# Redesigning a minibinder against a TerB family protein, swap by swap

The target is a TerB family tellurite resistance protein from a Vulcanimicrobiota bacterium; the binder is a 74-residue minibinder.

Target sequence: MNGLVQALFQMVWSDNIVSPEEVSALTVVLRKMGYSLPEVICLLDENLSEPPEEAPPLMLDHLFETREEQKQALEALMTICFSTGSIGPEQIGYIEGLVVRMGLTAEELEQLRQNAMKAGQSC

Starting binder sequence: PTKEELIERWKEFFASKGYESLIIEDENVIRVEIDGNIAELDKNGNIEIYGEGEDEEIRFDMRAFLILLRQYLQ

Predicted starting complex, target first:
Amino acid sequence: MNGLVQALFQMVWSDNIVSPEEVSALTVVLRKMGYSLPEVICLLDENLSEPPEEAPPLMLDHLFETREEQKQALEALMTICFSTGSIGPEQIGYIEGLVVRMGLTAEELEQLRQNAMKAGQSC
Amino acid sequence: PTKEELIERWKEFFASKGYESLIIEDENVIRVEIDGNIAELDKNGNIEIYGEGEDEEIRFDMRAFLILLRQYLQ
Repeated sequence: MNGLVQALFQMVWSDNIVSPEEVSALTVVLRKMGYSLPEVICLLDENLSEPPEEAPPLMLDHLFETREEQKQALEALMTICFSTGSIGPEQIGYIEGLVVRMGLTAEELEQLRQNAMKAGQSC
Repeated sequence: PTKEELIERWKEFFASKGYESLIIEDENVIRVEIDGNIAELDKNGNIEIYGEGEDEEIRFDMRAFLILLRQYLQ
């Protein structure tokens, strides 16, 4: 399991209740990453029975070679954030930290935000 | 979150998709019944899904719900 998948589950657990909207958005994101439905079920089984241990900050530039790949990974994380009607301060802070680390322009961030909102809403 | 809060939240979710859910708990299992699909969570954390229903989407949602309920098993 790569570090992005681990971060997705940490994002889902960051709020008080793992919501159906977050599980649905997580499923969409994992399917887009290439996981089959049985593989998604296995990942849910492994990662939703208890909250994860705290992990080091996600290093997108270590996981992915291109800026475009790093932006796609960030978009996946943002999709989880927009899947609920309520975004917690820990989720916001986590995303903002990644934005700063990547040095995203305001235009890039707005495009990712629009893409993630559309993806989260279609769940 | 409490077990009851999780159950209520997911029942609302099922209702929002047009499903009528029945949740039954006894000393051995928690059972969810939706449109002929039956999902059970036992005390060991094992999940079994069966019944005459064949709706893959509904069965996936039922499984995700029971996986979350595992955190309240004693």

Structures and binding outcomes here are all computed, not measured: each outcome is a judgement on the interface of a predicted structure.

## Step 1: Arg63Tyr and Arg70Phe

The starting design is the first parent sequence. Both swaps are in the binder's second helix. Arg63 only grazes the target's Ile41, while Arg70 forms a salt bridge with the target's Asp45 and hydrogen-bonds to and packs against its Ser49. Does the pair impair predicted binding?

Result: Yes, predicted binding is impaired, and the parent sequence stays. The model gives no reliable pose, so new contacts can't be read. A likely factor is that Phe70 has no charge with which to answer Asp45, though the swaps were not separated.

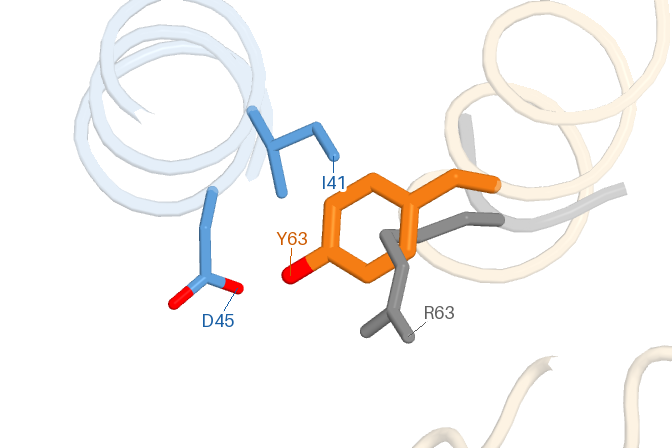
Close-up of Arg63Tyr, with the old side chain gray, the new one orange, and the target's Ile41 and Asp45 blue. These views use one predicted model apiece and draw its polar contacts as dashes; the description keeps to bonds found in a majority of the models.

## Step 2: Leu6Arg and Leu68Met

Leu6, in the binder's first helix, lightly touches the target's Val18. Leu68, in the second, packs against Val18 and Leu48. Is the double variant predicted to be worse at binding than the parent sequence?

Result: No, it is predicted to be better, and it becomes the parent sequence. Arg6 now hydrogen-bonds to the backbone of Val18, and Met68 keeps both of Leu68's contacts. The binder's Phe13 gains Ser24, while Pro1 and Ile67 each lose a contact. The added polar contact may help, but the pair shares the credit.

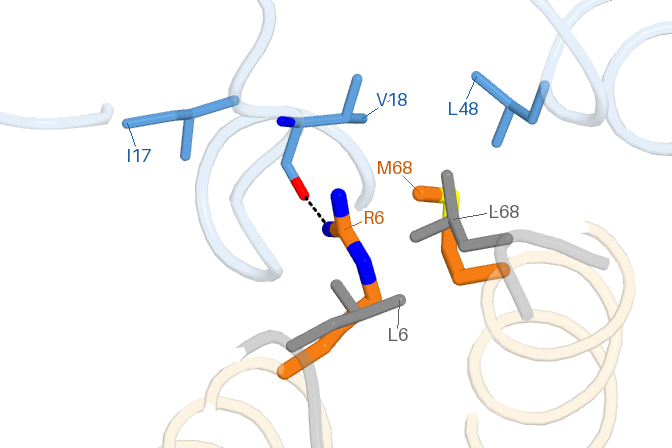
Close-up of Leu6Arg and Leu68Met, with the target's Ile17, Val18 and Leu48.

## Step 3: Arg6Leu and Gln71Met

Arg6 holds the backbone of the target's Val18. Gln71, near the end of the second helix, lightly touches Trp13, Leu48 and Ser49. Is this variant predicted to bind the target more strongly?

Result: No, it appears to bind more weakly, so the parent sequence stays. Met71 packs on Trp13, but Leu6 only brushes Val18. Losing Arg6's hydrogen bond may outweigh the extra nonpolar contact.

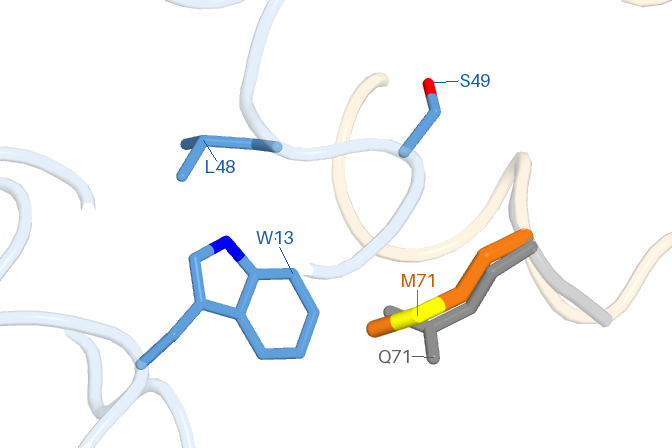
Close-up of Gln71Met, with the target's Trp13, Leu48 and Ser49.

## Step 4: Arg6Trp and Met68Val

Before the swaps, Arg6 hydrogen-bonds to the backbone of the target's Val18, and Met68 packs on Val18 and Leu48. What is the predicted verdict on the pair?

Result: Strongly detrimental; the parent sequence stays. No trustworthy pose emerges. Trp6 is bulky and Val68 is shorter than Met68, so either could disturb the fit around Val18, but the data do not say which does.

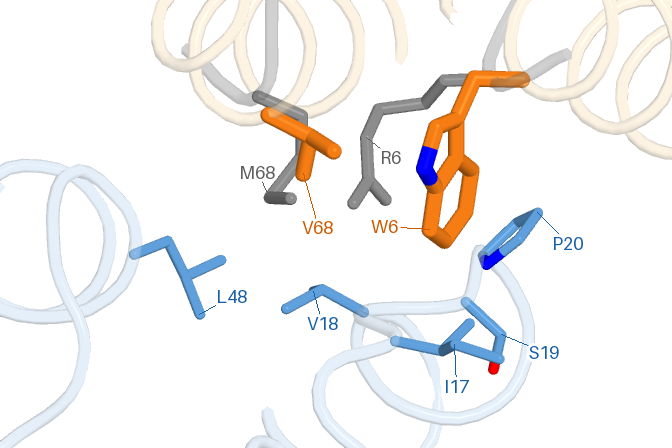
Close-up of Arg6Trp and Met68Val, with the target's Ile17, Val18, Ser19, Pro20 and Leu48.

## Step 5: Arg6Lys and Ile67Met

Arg6 has the same backbone contact as before. Ile67, in the second helix, packs on the target's Leu44 and Asp45. Assume both swaps are introduced: is binding predicted to drop?

Result: Yes, it is predicted to drop sharply, and the parent sequence stays. The predicted pose is too uncertain to show contacts. Lys6 keeps the positive charge and Met67 stays nonpolar, so simple chemistry does not explain the size of the loss.

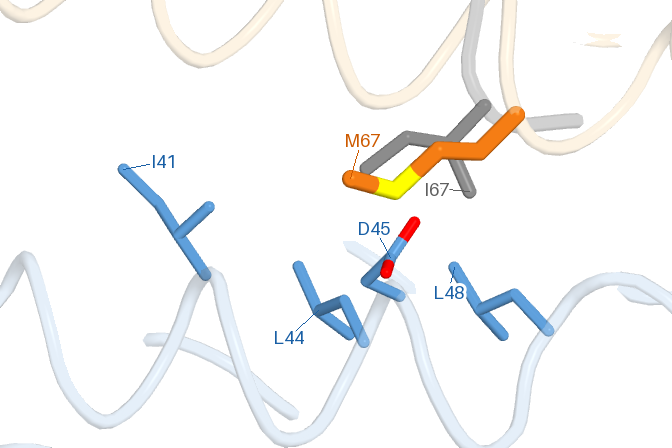
Close-up of Ile67Met, with the target's Ile41, Leu44, Asp45 and Leu48.

## Step 6: Arg63Lys and Arg70Met

Arg63 now packs on the target's Ile41, and Arg70 pairs with Asp45 in a salt bridge. How should this variant be ranked against the parent sequence in predicted binding?

Result: Far below it; the parent sequence stays. Again the model commits to no pose. Met70 is uncharged and cannot keep the salt bridge, which plausibly contributes, although Arg63Lys came along with it.

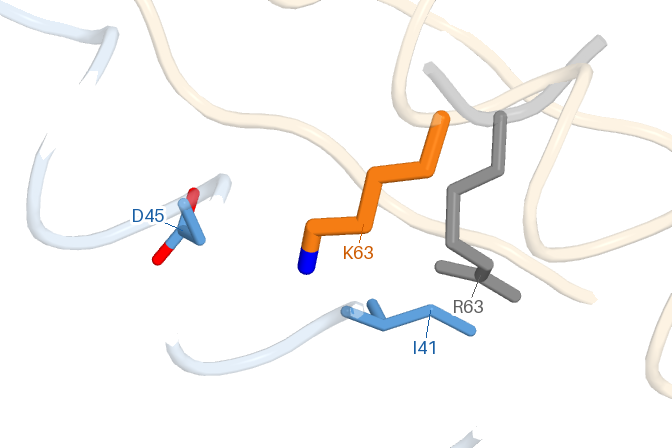
Close-up of Arg63Lys, with the target's Ile41 and Asp45.

## Step 7: Phe13Glu and Ile67Thr

Phe13, in the first helix, packs on the target's Pro20 and Ser24. Ile67 packs on Leu44 and Asp45. Does the pair impair predicted binding?

Result: Yes, severely, and the parent sequence stays. The pose cannot be trusted. Glu13 puts a negative charge where an aromatic ring met Pro20, close to the target's own Glu21, and Thr67 is more polar than Ile67. Both changes look unfavorable, but they were not tested apart.

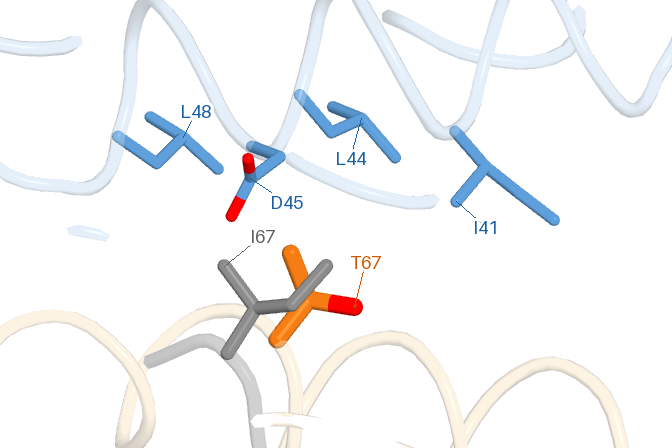
Close-up of Ile67Thr, with the target's Ile41, Leu44, Asp45 and Leu48.

## Step 8: Pro1Met and Arg6Phe

Pro1, in the loop that starts the binder, lightly touches the target's Asn16 and Ile17. Arg6 hydrogen-bonds to the backbone of Val18. Is this variant predicted to be worse than the parent sequence?

Result: Yes, far worse; the parent sequence stays. There is no dependable pose to inspect. Phe6 lacks the polar group that Arg6 uses at Val18, which may matter here.

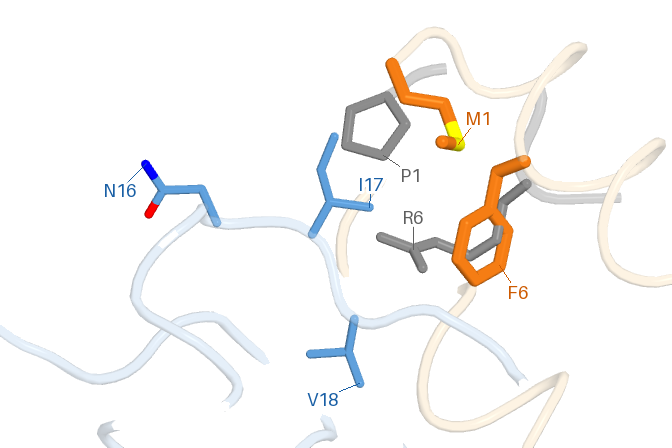
Close-up of Pro1Met and Arg6Phe, with the target's Asn16, Ile17 and Val18.

## Step 9: Trp10Phe and Phe60Ile

Trp10, in the first helix, packs on the target's Pro20 and Val23. Phe60, in the second, fills a nonpolar patch of Thr27, Leu37, Val40, Ile41 and Leu44. Is the variant predicted to bind more strongly?

Result: No, it appears to bind far more weakly, so the parent sequence stays. The model finds no convincing pose. Both new side chains are nonpolar but smaller, so lost contact area is a reasonable inference.

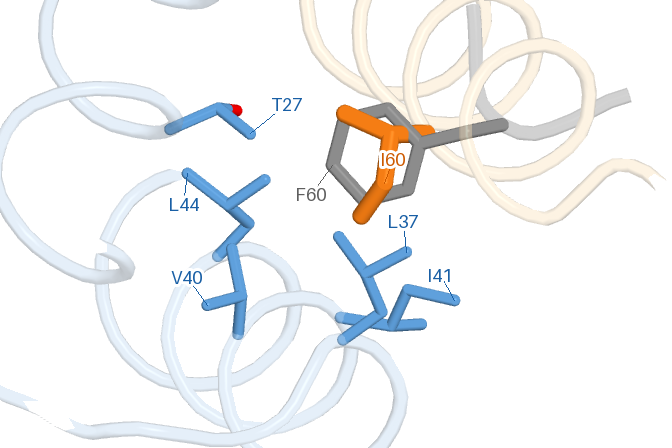
Close-up of Phe60Ile, with the target's Thr27, Leu37, Val40, Ile41 and Leu44.

## Step 10: Trp10Ile and Arg63Val

Trp10 packs on the target's Pro20 and Val23, and Arg63 on Ile41. What is the predicted verdict on the pair?

Result: Strongly detrimental; the parent sequence stays. The pose is unreliable. Ile10 is smaller than Trp10 and not aromatic, which may leave Pro20 and Val23 poorly covered.

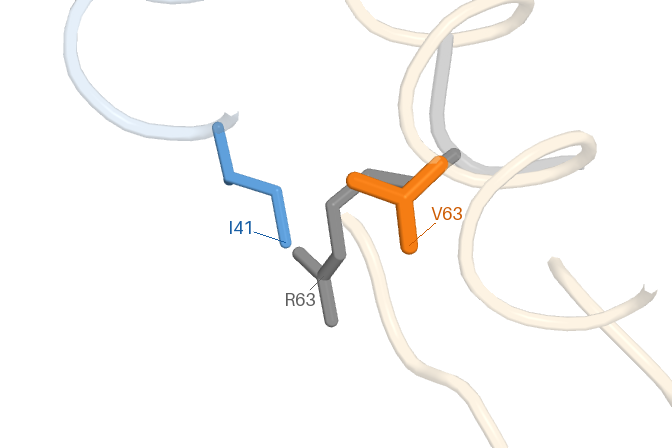
Close-up of Arg63Val, laid onto the earlier design's pose, with the target's Ile41.

## Step 11: Arg6Lys, Arg9Gln, Phe60Arg and Ala64Val

Arg6 holds Val18's backbone. Arg9, in the first helix, packs on the target's Pro20 and forms a salt bridge with Glu21. Phe60 fills its nonpolar patch, and Ala64 lightly touches Val23 and Leu44. Assume all four swaps: is binding predicted to drop?

Result: Yes, predicted to drop steeply; the parent sequence stays. No usable pose results. Arg60 would place a charge against a nonpolar patch, and Gln9 cannot form a salt bridge. Either could hurt, and neither is isolated.

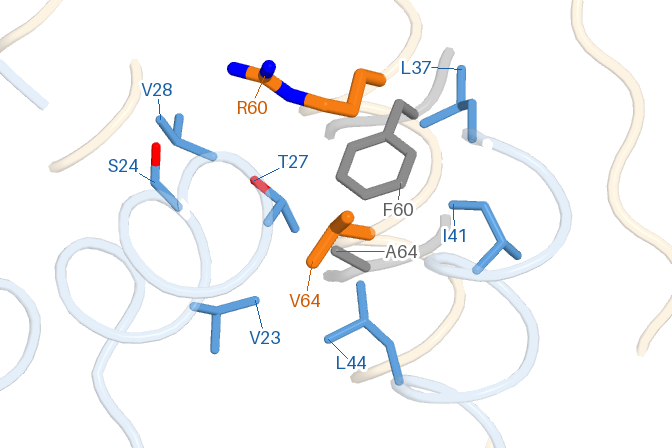
Close-up of Phe60Arg and Ala64Val, with the target's Val23, Ser24, Thr27, Val28, Leu37, Ile41 and Leu44.

## Step 12: Pro1Gly and Gln71Ala

Pro1 lightly touches the target's Asn16 and Ile17; Gln71 lightly touches Trp13, Leu48 and Ser49. How should this variant be ranked against the parent sequence in predicted binding?

Result: Far below it; the parent sequence stays. Gly1 makes no lasting contact, Ala71 packs only on Ser49, and Arg6 loses its hydrogen bond to Val18's backbone. Met68 gains Val23. Two smaller side chains offer less to touch, though that alone hardly accounts for so large a loss.

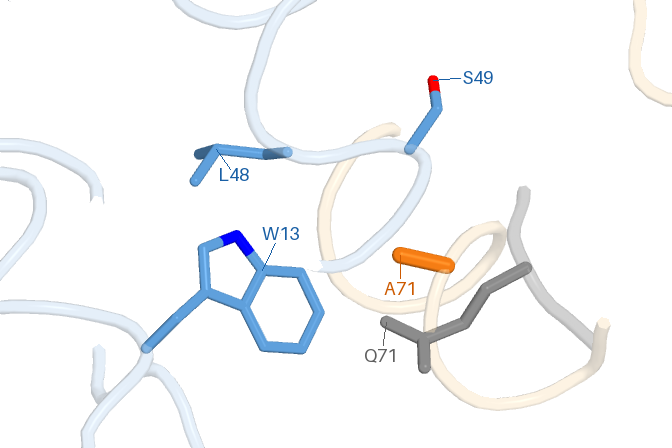
Close-up of Gln71Ala, with the target's Trp13, Leu48 and Ser49.

## Step 13: Phe13Trp and Asp61His

Phe13 packs on the target's Pro20 and Ser24. Asp61, in the second helix, makes no steady contact. Does the pair impair predicted binding?

Result: No, it improves predicted binding, and the variant becomes the parent sequence. Trp13 packs on Pro20 and Glu21, while His61 lightly touches Ser24. The larger aromatic side chain may suit this surface, but the gain belongs to the pair.

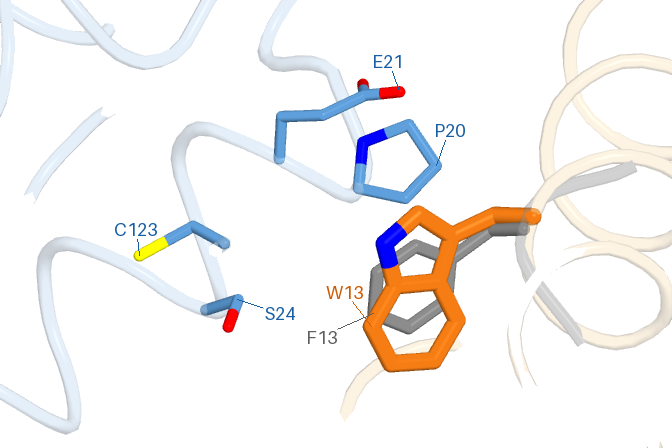
Close-up of Phe13Trp, with the target's Pro20, Glu21, Ser24 and Cys123.

## Step 14: Arg6Leu, Glu57Gln, Met62Leu and Met68Leu

Arg6 hydrogen-bonds to the backbone of the target's Val18, and Met68 packs on Val18 and Leu48. Glu57 and Met62, both in the second helix, have no steady contact. Is this variant predicted to be worse than the parent sequence?

Result: No, it is predicted to be far better, and it becomes the parent sequence. Leu68 adds the target's Trp13 to its contacts, and Leu6 lightly touches Ile17 and Val18. Trp10 now hydrogen-bonds to Val18's backbone, Pro1 gains Asn16 and Arg9 gains Ile17. Phe60 loses Val40, and Arg63 loses Ile41. The new contacts may repay Arg6's lost bond; no single swap can claim the gain.

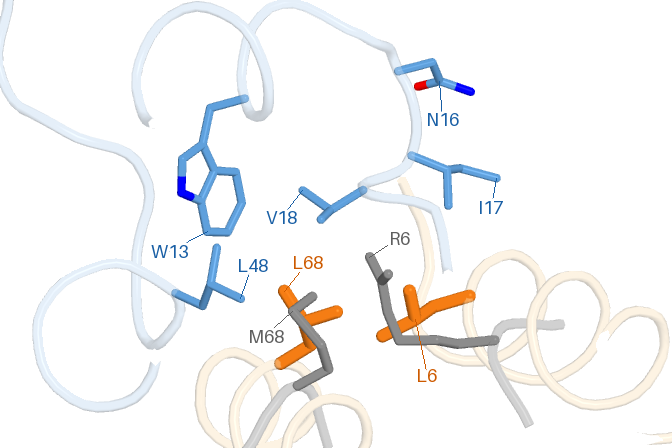
Close-up of Met68Leu and Arg6Leu, with the target's Trp13, Asn16, Ile17, Val18 and Leu48.

## Step 15: Trp10Gly, Phe60Leu, His61Phe and Gln71Val

Trp10 hydrogen-bonds to Val18's backbone and packs on the target's Ser19, Pro20 and Val23. Phe60 packs on Thr27, Leu37, Ile41 and Leu44. His61 now hydrogen-bonds to Ser24 and to Pro20's backbone, and packs on Pro20, Val23 and Ser24. Gln71 packs on Trp13. Is the variant predicted to bind more strongly?

Result: No, it appears to bind far more weakly, so the parent sequence stays. The pose shifts: Gly10 loses steady contact, and Leu60 and Phe61 touch only lightly. Val71 packs on Leu48, and the binder's Lys17 reaches Cys123. Removing Trp10's whole side chain is a plausible contributor among four.

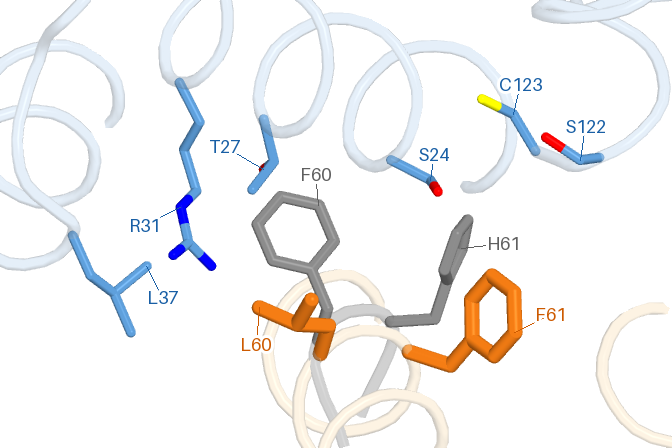
Close-up of Phe60Leu and His61Phe, the old binder laid onto the new pose, with the target's Ser24, Thr27, Arg31, Leu37, Ser122 and Cys123.

## Step 16: Gln57Met and Ile67Met

Gln57 lightly touches the target's Ser24. Ile67 packs on Leu44, Asp45 and Leu48. What is the predicted verdict on the pair?

Result: Neutral; the parent sequence stays. Met67 keeps all three contacts, and its backbone hydrogen-bonds to Ser49. Met57 loses its light touch, and His61 no longer packs on Ser24. Met67 is also nonpolar, which may be why it is tolerated here.

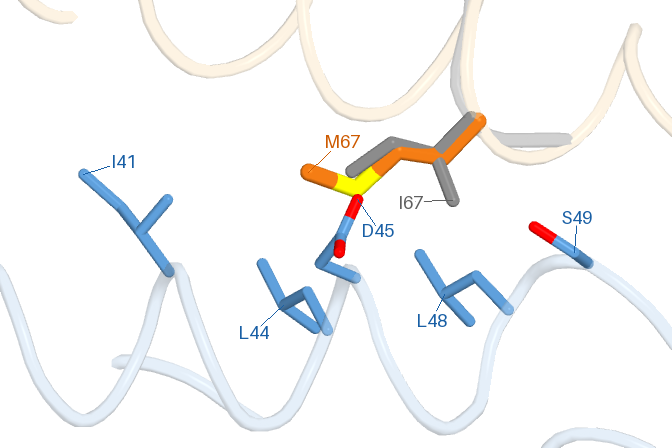
Close-up of Ile67Met, with the target's Ile41, Leu44, Asp45, Leu48 and Ser49.

## Step 17: Ala64Val and Gln71Glu

Ala64 packs on the target's Val23, and Gln71 on Trp13. Assume both swaps are introduced: is binding predicted to drop?

Result: Yes, predicted to drop greatly; the parent sequence stays. Val64 still packs on Val23, but Glu71 moves from Trp13 to Ser49. Nearby, Ile67 loses Leu44, Leu68 loses Trp13, and Arg70 no longer packs on Ser49. A charged Glu may suit Trp13 less well than Gln, though Val64's added bulk could also contribute.

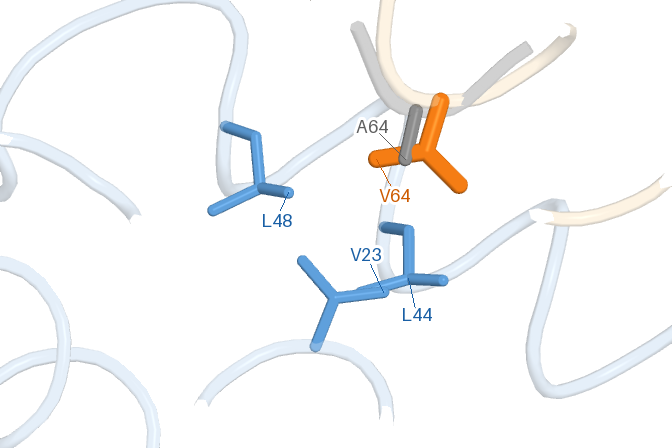
Close-up of Ala64Val, with the target's Val23, Leu44 and Leu48.

## Step 18: Phe60Val and Arg70Lys

Phe60 packs on the target's Thr27, Leu37, Ile41 and Leu44. Arg70 has its salt bridge with Asp45 and its contacts with Ser49. How should the variant be ranked against the parent sequence in predicted binding?

Result: About level with it; the parent sequence stays. Val60 keeps only Leu37 and Ile41, and Lys70 merely grazes Ser49. Arg9 loses Ile17 and Pro20, and Pro1 loses Asn16. In return, Glu56 packs on Leu37, and Gln57 hydrogen-bonds to and packs on Thr27. These gains may offset the losses.

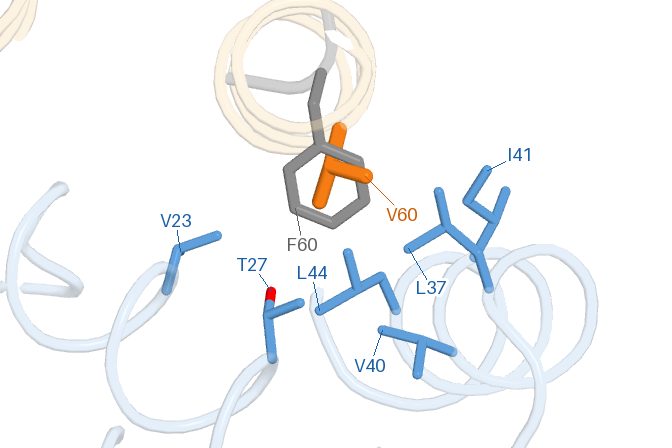
Close-up of Phe60Val, with the target's Val23, Thr27, Leu37, Val40, Ile41 and Leu44.

## The final design

The best design overall is the parent sequence set at step 14, predicted to bind far better than the starting design. It differs from the start by Phe13Trp, Glu57Gln, Asp61His and Met62Leu; positions 6 and 68 are leucine again.

Final binder sequence: PTKEELIERWKEWFASKGYESLIIEDENVIRVEIDGNIAELDKNGNIEIYGEGEDEQIRFHLRAFLILLRQYLQ

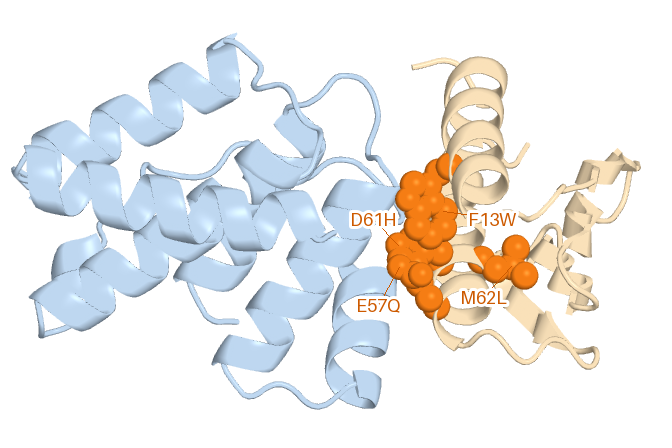
The whole final complex, target pale blue and binder pale orange, with the side chains that differ from the start as orange spheres.

## What this target wants from a binder

The predictions favor a broad nonpolar face edged with well-placed polar contacts. In the first helix, position 10 favors Trp against the target's Pro20 and Val23: Phe, Ile and Gly all appeared in far weaker variants, always with other swaps. Position 13 favors a large aromatic residue, with Trp in a winning pair and Glu in a losing one. Arg9 suits Glu21 by charge, though its only replacement came among four swaps.

In the second helix, position 60 faces Thr27, Leu37, Ile41 and Leu44 and favors a nonpolar side chain. Phe is the safest choice; Val held level once, while Ile, Leu and Arg fell in combinations. Position 67 also favors a nonpolar residue: Ile works, and Met was tolerated in the later parent sequence but not in an earlier pair. Leu68 suits Trp13, Val18 and Leu48. At position 70, a positive charge near Asp45 looks wise: Phe and Met sat in losing pairs, while Lys held level even without the modelled salt bridge.

Some positions depend on their surroundings. Leu6 was in both a losing pair and the strongest variant, so Arg6 is not essential. His61 makes good polar contacts in the final design. Gln71 is best kept, since Met, Ala, Val and Glu all came with losses, as did Val at position 64 and both replacements of Pro1.

The main things to avoid are negative charge at positions 13 and 71, charge at position 60, and a shrunken side chain at position 10. Because most swaps were tried together, these are leanings of the predictions, not proven rules.